# Side-chain replacements in a nanobody against a DUF2524 protein

The target is a DUF2524 domain-containing protein from Bacillus, possibly represented here by a single domain.

Target sequence: MELVQERKDDLNKKVMDKVQQLQVKFTQERTVELNDEMKQAMEEKIILESFISEQEGTIPDVVLVTLKQKIRRLNSDIKVCEARLKAYK

Starting nanobody, numbered sequentially along the chain: QVQLVESGGGLVRTGGSLRLSCAASGSISGNTLDKWYRQAPGLQREWIATIATFGIKVYASSVEGRFTGSRENEETVYLYLNNLEPEDTAVYYCEVELYADGVSYWGQGTQVTVSS

Here is the predicted structure of the unmutated complex.
């Protein structure tokens, strides 16, 4: 009688199907998180850039250097997020 | 090397509208073409708009409400100039800064002239 082995095989398939479903859901959730991180970094960068552009000439040099360093870090963060997104696709 | 080409400038009357285009010729290496500037005769170049990814758009106070940007892709952006006034007369430029070296690339500009 093969019923016990068939039930074991069927259960194993259901478990593997569920694991795959969870993996797909996790990947989708992580993709949304990465896109949100990129958007937030881009928004912050654009705010800083526009401030520099409209206030240039009135910003003390040490402040300007600090703002530009922050912008470079935000660009790096965006690039890292882009690379991670490509790895999921 | 990267070449940026602005187009769409011309002569319009006060209250008129124009659409400017900027396109990168060649690769910008994953960078995004996003910034517009203008330079009126005898004045310093003025930043006027940033049209970024994710629908993020920021405008200088001098043009907010009258100019609207859009993007076709990372290498092509548009700037819609509405309700033009004589003080909008300038050469309009787009710009991209490459991450790797921090070097900015500019186009030749497109002339916008607004008559009374």
């Amino acid at each position: 009688m093969e019923l016990v082995q068939e039930r074991k095989d069927d259960l194993n398939k259901k478990v593997m199907d569920k694991v795959q479903q969870l993996q797909v859901k996790f990947t989708q959730e992580r993709t949304v998180e990465l896109n949100d991180e990129m958007k937030q970094a881009m928004e912050e960068k654009i705010i800083l850039e526009s401030f520099i552009s409209e206030q240039e000439g009135t910003i003390p040099d040490v402040v300007l250097v600090t703002l530009k360093q922050k912008i470079r870090r935000l660009n790096s963060d965006i690039k890292v997020c882009e690379a991670r997104l490509k790895a999921y696709k | 090397q990267v070449q940026l080409v602005e187009s769409g400038g011309g002569l319009v009357r006060t209250g008129g509208s124009l659409r400017l285009s900027c396109a990168a010729s060649g690769s910008i290496s994953g960078n995004t073409l996003d910034k517009w500037y203008r330079q009126a005769p005898g004045l310093q170049r003025e930043w006027i708009a940033t049209i970024a990814t994710f629908g993020i758009k920021v405008y200088a106070s001098s043009v907010e409400g009258r100019f609207t940007g859009s993007r076709e892709n990372e290498e092509t952006v548009y700037l819609y100039l509405n309700n033009l006034e004589p003080e909008d007369t300038a050469v309009y430029y787009c710009e991209v800064e490459l991450y790797a070296d921090g070097v900015s690339y500019w186009g030749q500009g497109t002339q916008v002239t607004v008559s009374s």

All structures and changes in binding described here are computational predictions, with no laboratory measurement behind them.

## CDR2 and the target helix around Ile46

The T53S replacement is predicted to be neutral with respect to affinity. Thr53, in the binder's CDR2, only grazes target Met42, and serine, a methyl group smaller, makes no lasting contact. Nearby, binder Phe54 gains contact with target Glu43, while binder Ile56 loses Met42 and Ile46. The threonine methyl appears to contribute little, and the starting sequence remains the best design so far.

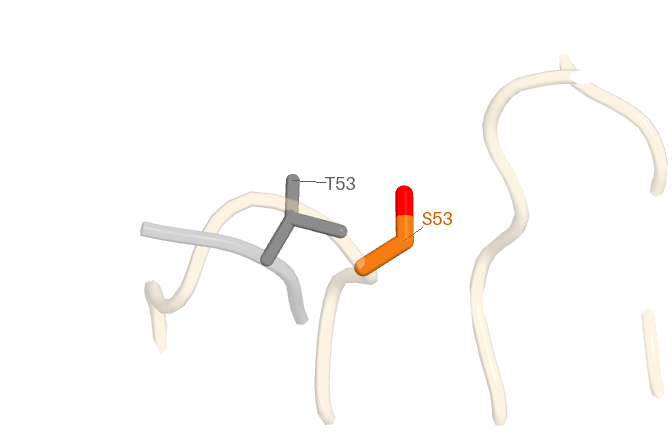
T53S, with the old side chain in gray and the new in orange; no target residue (blue in other close-ups) is near enough to be drawn. Dashes in these pictures mark polar contacts in a single prediction; the description keeps to bonds found in a majority of the models.

With F54D included, the binder is expected to fall far short of the best design so far. The ring of Phe54, in CDR2, rests on target Met38 and Lys39, and the aspartate variant has no reliable binding pose. A short carboxylate probably cannot replace an aromatic surface against methionine and the hydrocarbon stem of lysine, despite the opposite charge on Lys39. Phe54 stays.

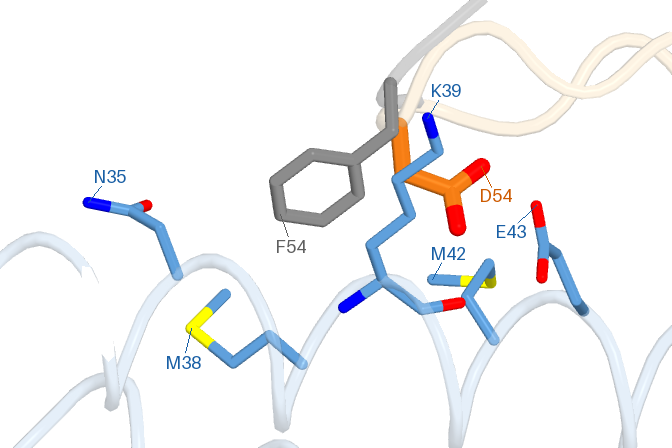
F54D overlaid on the earlier pose, with target Asn35, Met38, Lys39, Met42 and Glu43.

With T50Y in place, modelled binding is weaker than for the best design so far. Thr50 of CDR2 lies against target Ile46, whereas the tyrosine variant cannot be placed on the target with confidence. A site that accommodates a small branched residue may lack room for a phenol ring, and threonine is retained.

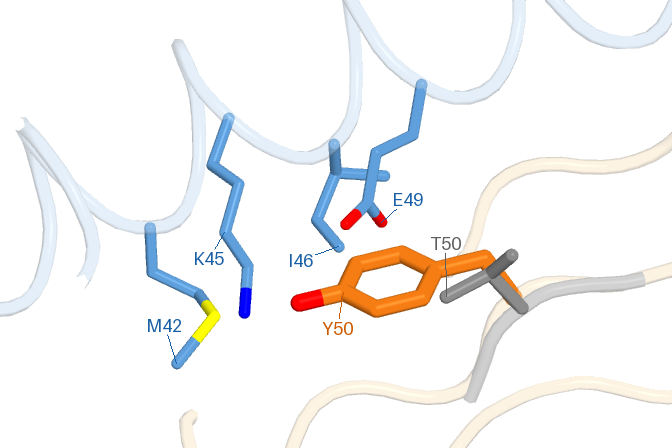
T50Y overlaid on the earlier pose, with target Met42, Lys45, Ile46 and Glu49.

The I56Q replacement reduces predicted affinity. Ile56, also in CDR2, spans target Met42, Glu43 and Ile46, and with glutamine the pose becomes uncertain. An amide is costly to remove from water unless it finds hydrogen-bond partners, which this largely nonpolar patch is unlikely to supply. Isoleucine is kept.

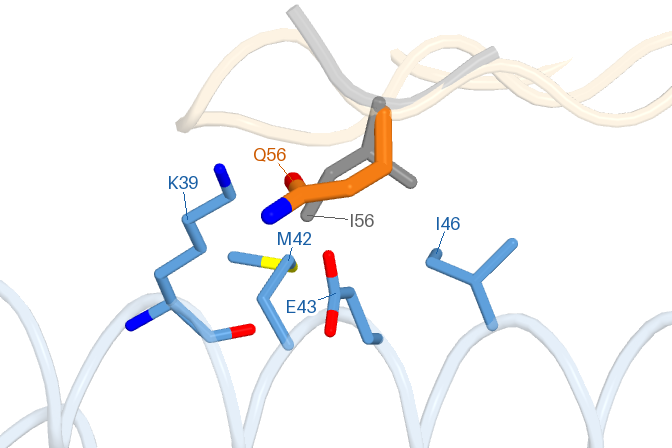
I56Q overlaid on the earlier pose, with target Lys39, Met42, Glu43 and Ile46.

## CDR3 and CDR1 alongside CDR2

A binder carrying E97L is predicted to perform far below the best design so far. Glu97, in CDR3, has no persistent contact with the target in the starting complex, yet the leucine variant lacks a dependable pose. The contacts do not explain this result, although the carboxylate might support the loop or the local balance of charge. Glu97 remains.

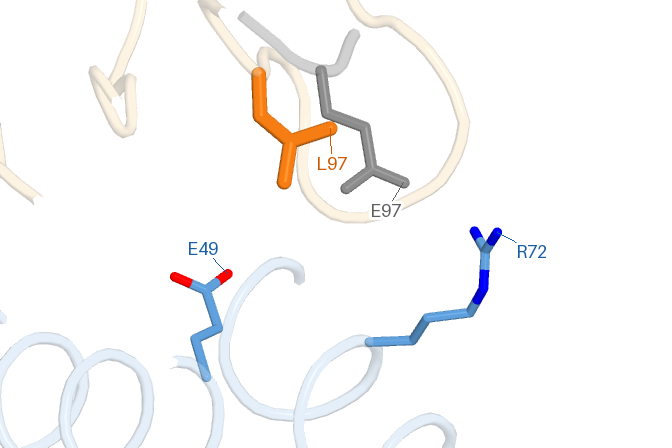
E97L overlaid on the earlier pose, with target Glu49 and Arg72.

With T50R+Y99N in place, computed binding is far weaker, and neither change is adopted. In the best design so far, Thr50 meets target Ile46 and Tyr99 of CDR3 meets target Asn75; the variant yields no trustworthy pose. Arginine brings bulk and charge to a nonpolar contact, while asparagine removes an aromatic ring. Either could be responsible.

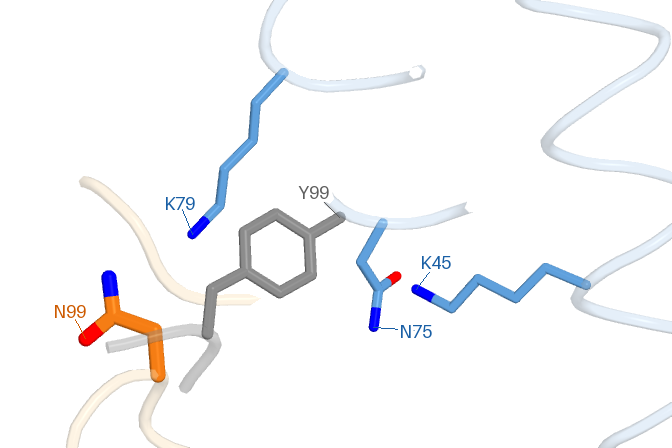
The Y99N replacement, with target Lys45, Asn75 and Lys79.

The N31P+A52S pair enhances predicted affinity and gives a new best design so far. Asn31 of CDR1 has no stable contact, but proline in its place packs against target Met38, Met42 and Glu82. In CDR2, Ala52 sits against target Met42 and Ile46, which Ser52 only brushes. Binder Leu33 also gains contact with Met42, as binder Ile56 loses it. Proline offers the methionines a nonpolar ring and may stiffen the loop, but this round cannot divide the credit between the replacements.

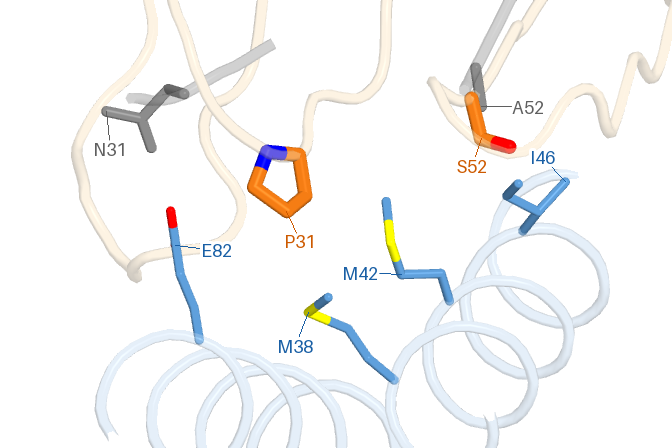
N31P+A52S, with the old binder overlaid on the new pose, beside target Met38, Met42, Ile46 and Glu82.

As long as I56V+Y99K is included, the binder is expected to lag far behind the best design so far. In that design, Ile56 contacts target Glu43 and Ile46, and Tyr99 now lies against target Ile78. The variant has no well-defined pose. Valine shortens a hydrophobic side chain and lysine puts a charge in place of a ring, so both may erode nonpolar packing. The pair is discarded.

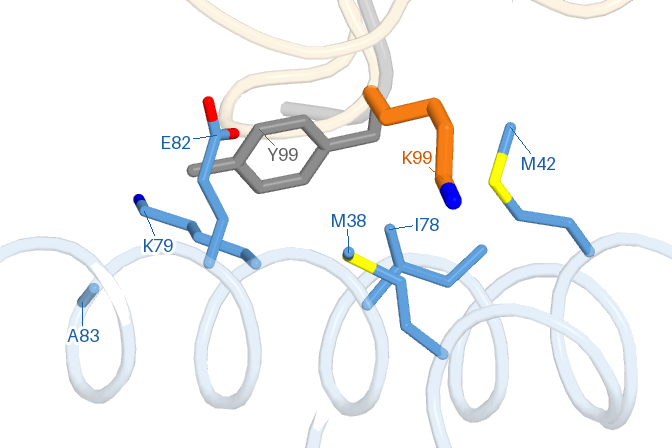
Y99K overlaid on the earlier pose, with target Met38, Met42, Ile78, Lys79, Glu82 and Ala83.

With P31N+Y99F in place, predicted binding is far weaker than for the best design so far. Restoring asparagine removes the proline ring from target Met38, Met42 and Glu82, while phenylalanine takes the hydroxyl from the ring that meets target Ile78. No reliable pose emerges, and this round alone cannot say which change matters. Neither is carried forward.

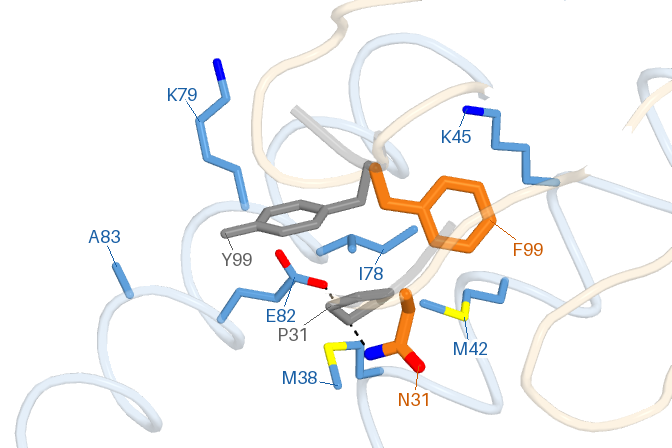
P31N+Y99F, with target Met38, Met42, Lys45, Ile78, Lys79, Glu82 and Ala83.

## Loop positions near target Glu82 and Met38

The G30Q replacement sharply reduces predicted affinity. Gly30, beside the proline in CDR1, makes only glancing contact with target Glu82, and the glutamine variant cannot be confidently positioned. So light a contact hardly accounts for the loss. Glycine may instead permit a backbone conformation that other residues disfavor, and it is retained.

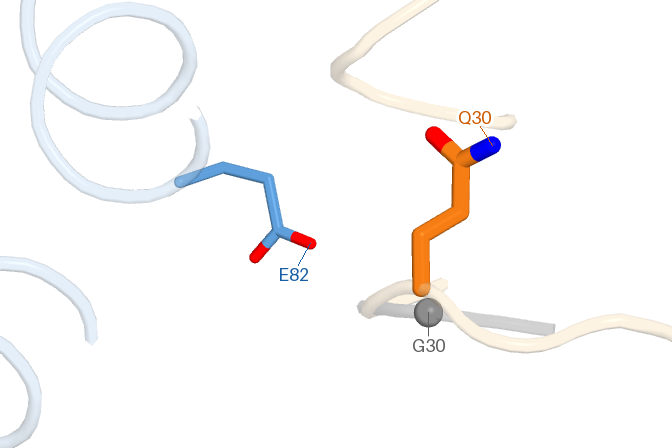
G30Q, shown with target Glu82.

With G30S included, the binder is modelled as underperforming the best design so far. Serine skims target Glu82 just as glycine does, so the contacts offer no explanation. A penalty for even this small side chain is consistent with a need for glycine's backbone freedom, and Gly30 stays.

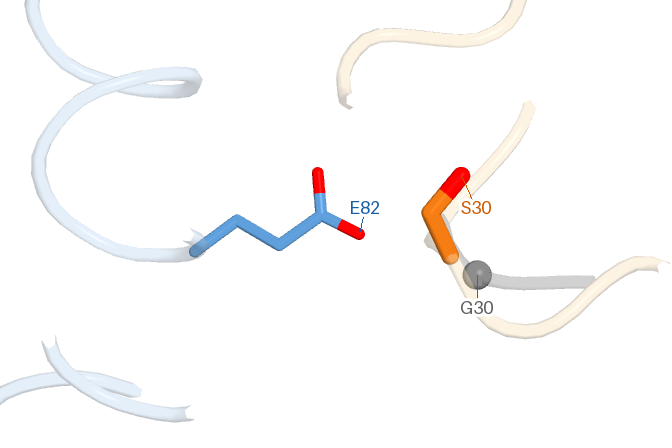
G30S, shown with target Glu82.

With F54L in place, computed binding is weaker than for the best design so far, where Phe54 covers target Met38, Lys39 and Met42. Leucine keeps Lys39 and Met42 but loses Met38, while binder Ile56 regains contact with Met42. Hydrophobicity alone seems insufficient here, since leucine lacks the reach of the ring. Phenylalanine is kept.

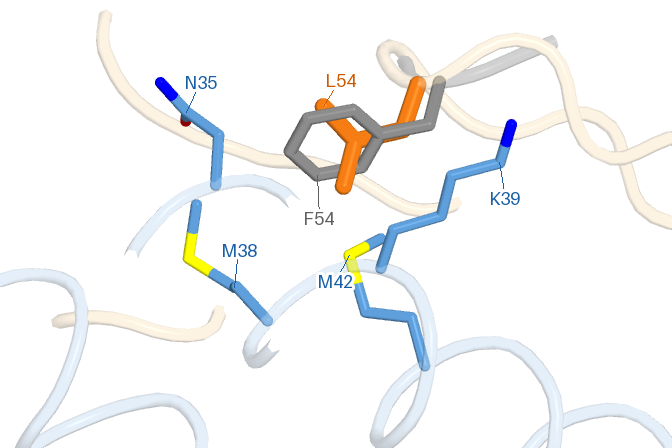
F54L, with target Asn35, Met38, Lys39 and Met42.

The F54R replacement greatly reduces predicted affinity and is set aside. The contacts of Phe54 with target Met38, Lys39 and Met42 give way to an uncertain pose. Arginine is long enough, but it would bring positive charge to the methionines and Lys39. Together with aspartate and leucine, it suggests that the site favors a broad, uncharged surface.

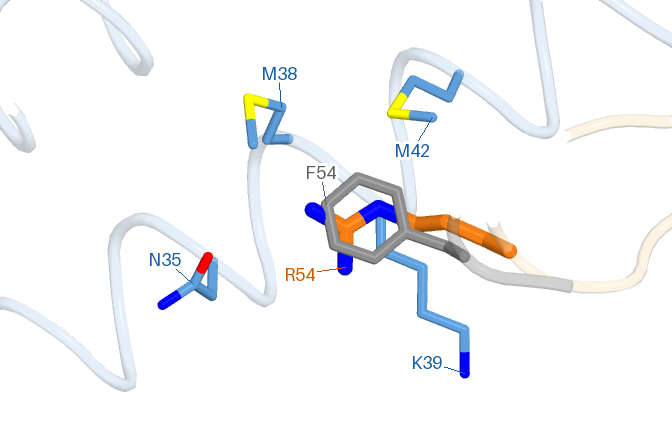
F54R, with target Asn35, Met38, Lys39 and Met42.

A binder carrying G30R is expected to trail the best design so far. Where glycine scarcely reaches target Glu82, arginine packs against it and forms a salt bridge, but also approaches the like charge of target Lys86. Repulsion may offset the ion pair. Because uncharged glutamine and serine also lower predicted binding, however, the loss of glycine itself is the simpler explanation. Gly30 again remains.

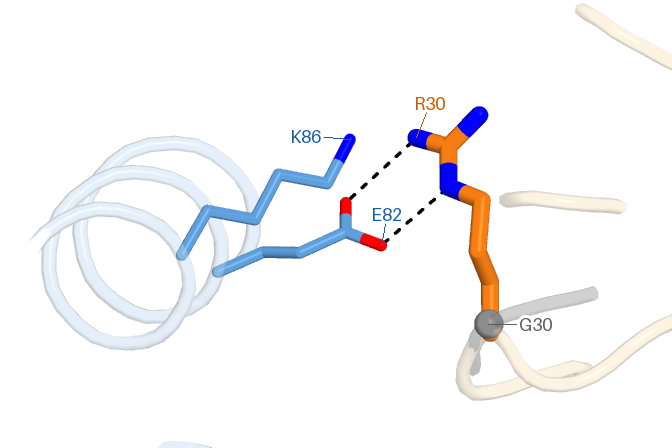
G30R, with target Glu82 and Lys86.

## CDR3 and the flank of CDR2

With Y99F alone in place, predicted binding is stronger, and the variant becomes the best design so far. Tyr99 contacts target Ile78, whereas phenylalanine also reaches target Met42 and Lys45. Without a hydroxyl to solvate, the ring can presumably settle further into this nonpolar surface. This design differs from the P31N+Y99F variant only at position 31, which traces that earlier loss to the exchange of proline for asparagine.

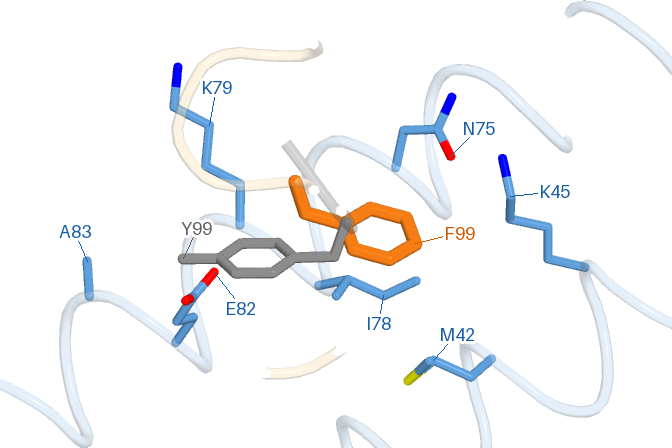
Y99F, with target Met42, Lys45, Asn75, Ile78, Lys79, Glu82 and Ala83.

The A100S replacement leaves predicted affinity about the same. Ala100 of CDR3 lightly touches target Glu82, and the serine variant forms a hydrogen bond to it involving the backbone. Such a bond may merely replace one made with water, giving little net benefit. Alanine is retained.

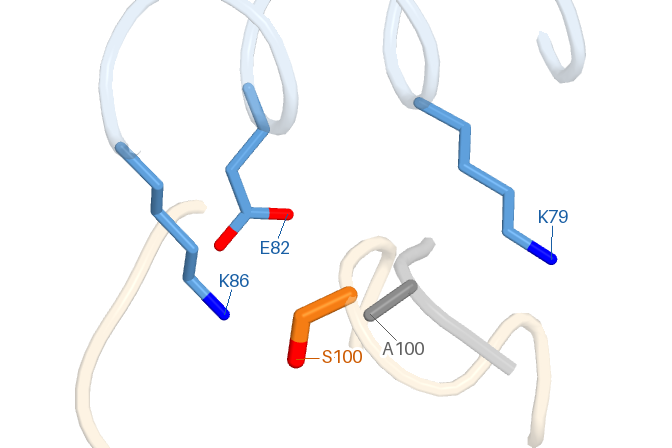
A100S, with target Lys79, Glu82 and Lys86.

With S52R+V58L included, the binder is predicted to do far worse than the best design so far. In CDR2, Ser52 sits at the margin of target Met42 and Ile46, and Val58 rests on Ile46. Both replacements add bulk around that isoleucine, and the variant has no dependable pose. Crowding or burial of the arginine's charge is plausible, but the effects cannot be separated. Neither change is kept.

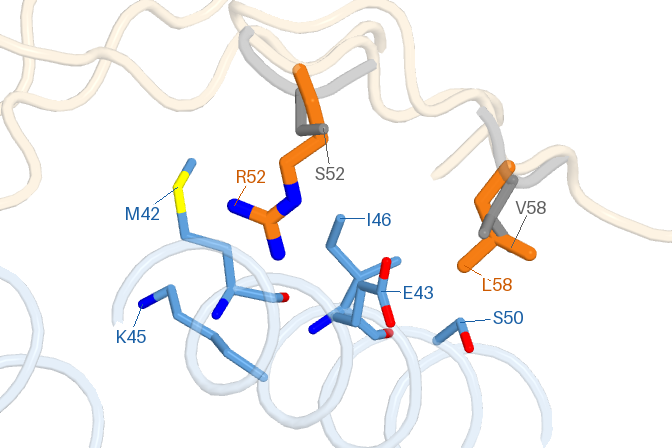
S52R+V58L overlaid on the earlier pose, with target Met42, Glu43, Lys45, Ile46 and Ser50.

With V58K in place, modelled binding is stronger than for the best design so far, and the replacement is adopted. Lysine preserves valine's contact with target Ile46 and extends to target Ser50. Its flexible hydrocarbon stem can probably lie along the helix while the amino group stays hydrated. No salt bridge appears, so added packing is the more direct interpretation.

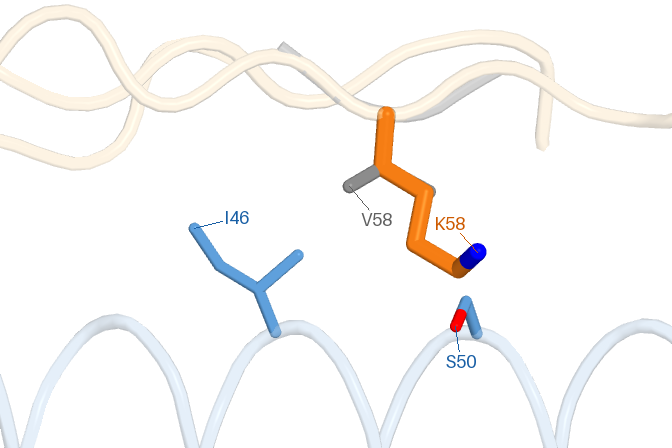
V58K, with target Ile46 and Ser50.

## The resulting interface and what it favors

The best design overall carries N31P+A52S+V58K+Y99F. It is predicted to bind far better than the starting nanobody, although its modelled interface is only moderately certain.

Final sequence: QVQLVESGGGLVRTGGSLRLSCAASGSISGPTLDKWYRQAPGLQREWIATISTFGIKKYASSVEGRFTGSRENEETVYLYLNNLEPEDTAVYYCEVELFADGVSYWGQGTQVTVSS

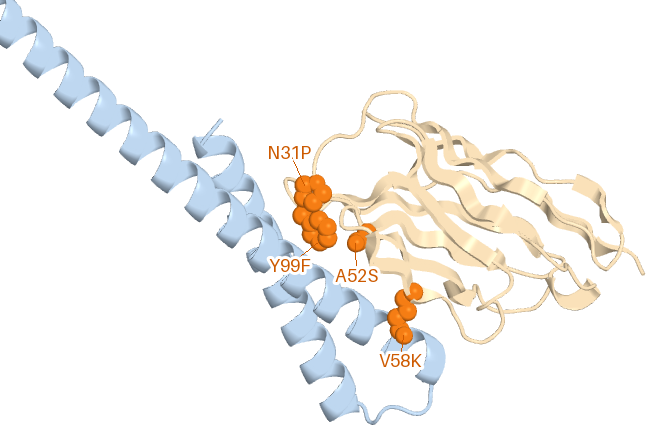
The final complex, with the target in pale blue, the binder in pale orange and side chains that differ from the start as orange spheres.

The predictions favor nonpolar coverage of target Met38, Met42, Ile46 and Ile78. In the binder, Pro31 and Phe54 share the methionines, while Phe99 links target Met42 and Lys45 to Asn75 and Ile78. Target Ile46 is surrounded by binder Leu33, Thr50, Ile56 and Lys58. The preferred side chains are therefore proline at 31, phenylalanine at 54 and 99, a compact residue at 50, a hydrophobic one at 56, and a long, flexible one at 58.

Polar and framework contacts complete the modelled interface. Binder Lys35 pairs with target Glu49 and binder Glu97 with target Lys45, although each also lies near a like charge. Framework Trp47 rests on target Ser50, Ser53 and Glu54, and binder Ser61 shares a backbone hydrogen bond with Glu54. Of these binder residues, only Glu97 is varied, and the predictions favor keeping it. Serine is tolerated at binder positions 53 and 100.

The predictions argue against replacing Gly30, adding bulk at 50, making 56 polar, or giving 54 a smaller or charged side chain. Arginine at 52 and asparagine or lysine at 99 are suspect, though tried only in pairs. A new hydrogen bond or salt bridge to target Glu82 brings no predicted advantage in these variants, whereas the favored designs all extend packing across the target's helices.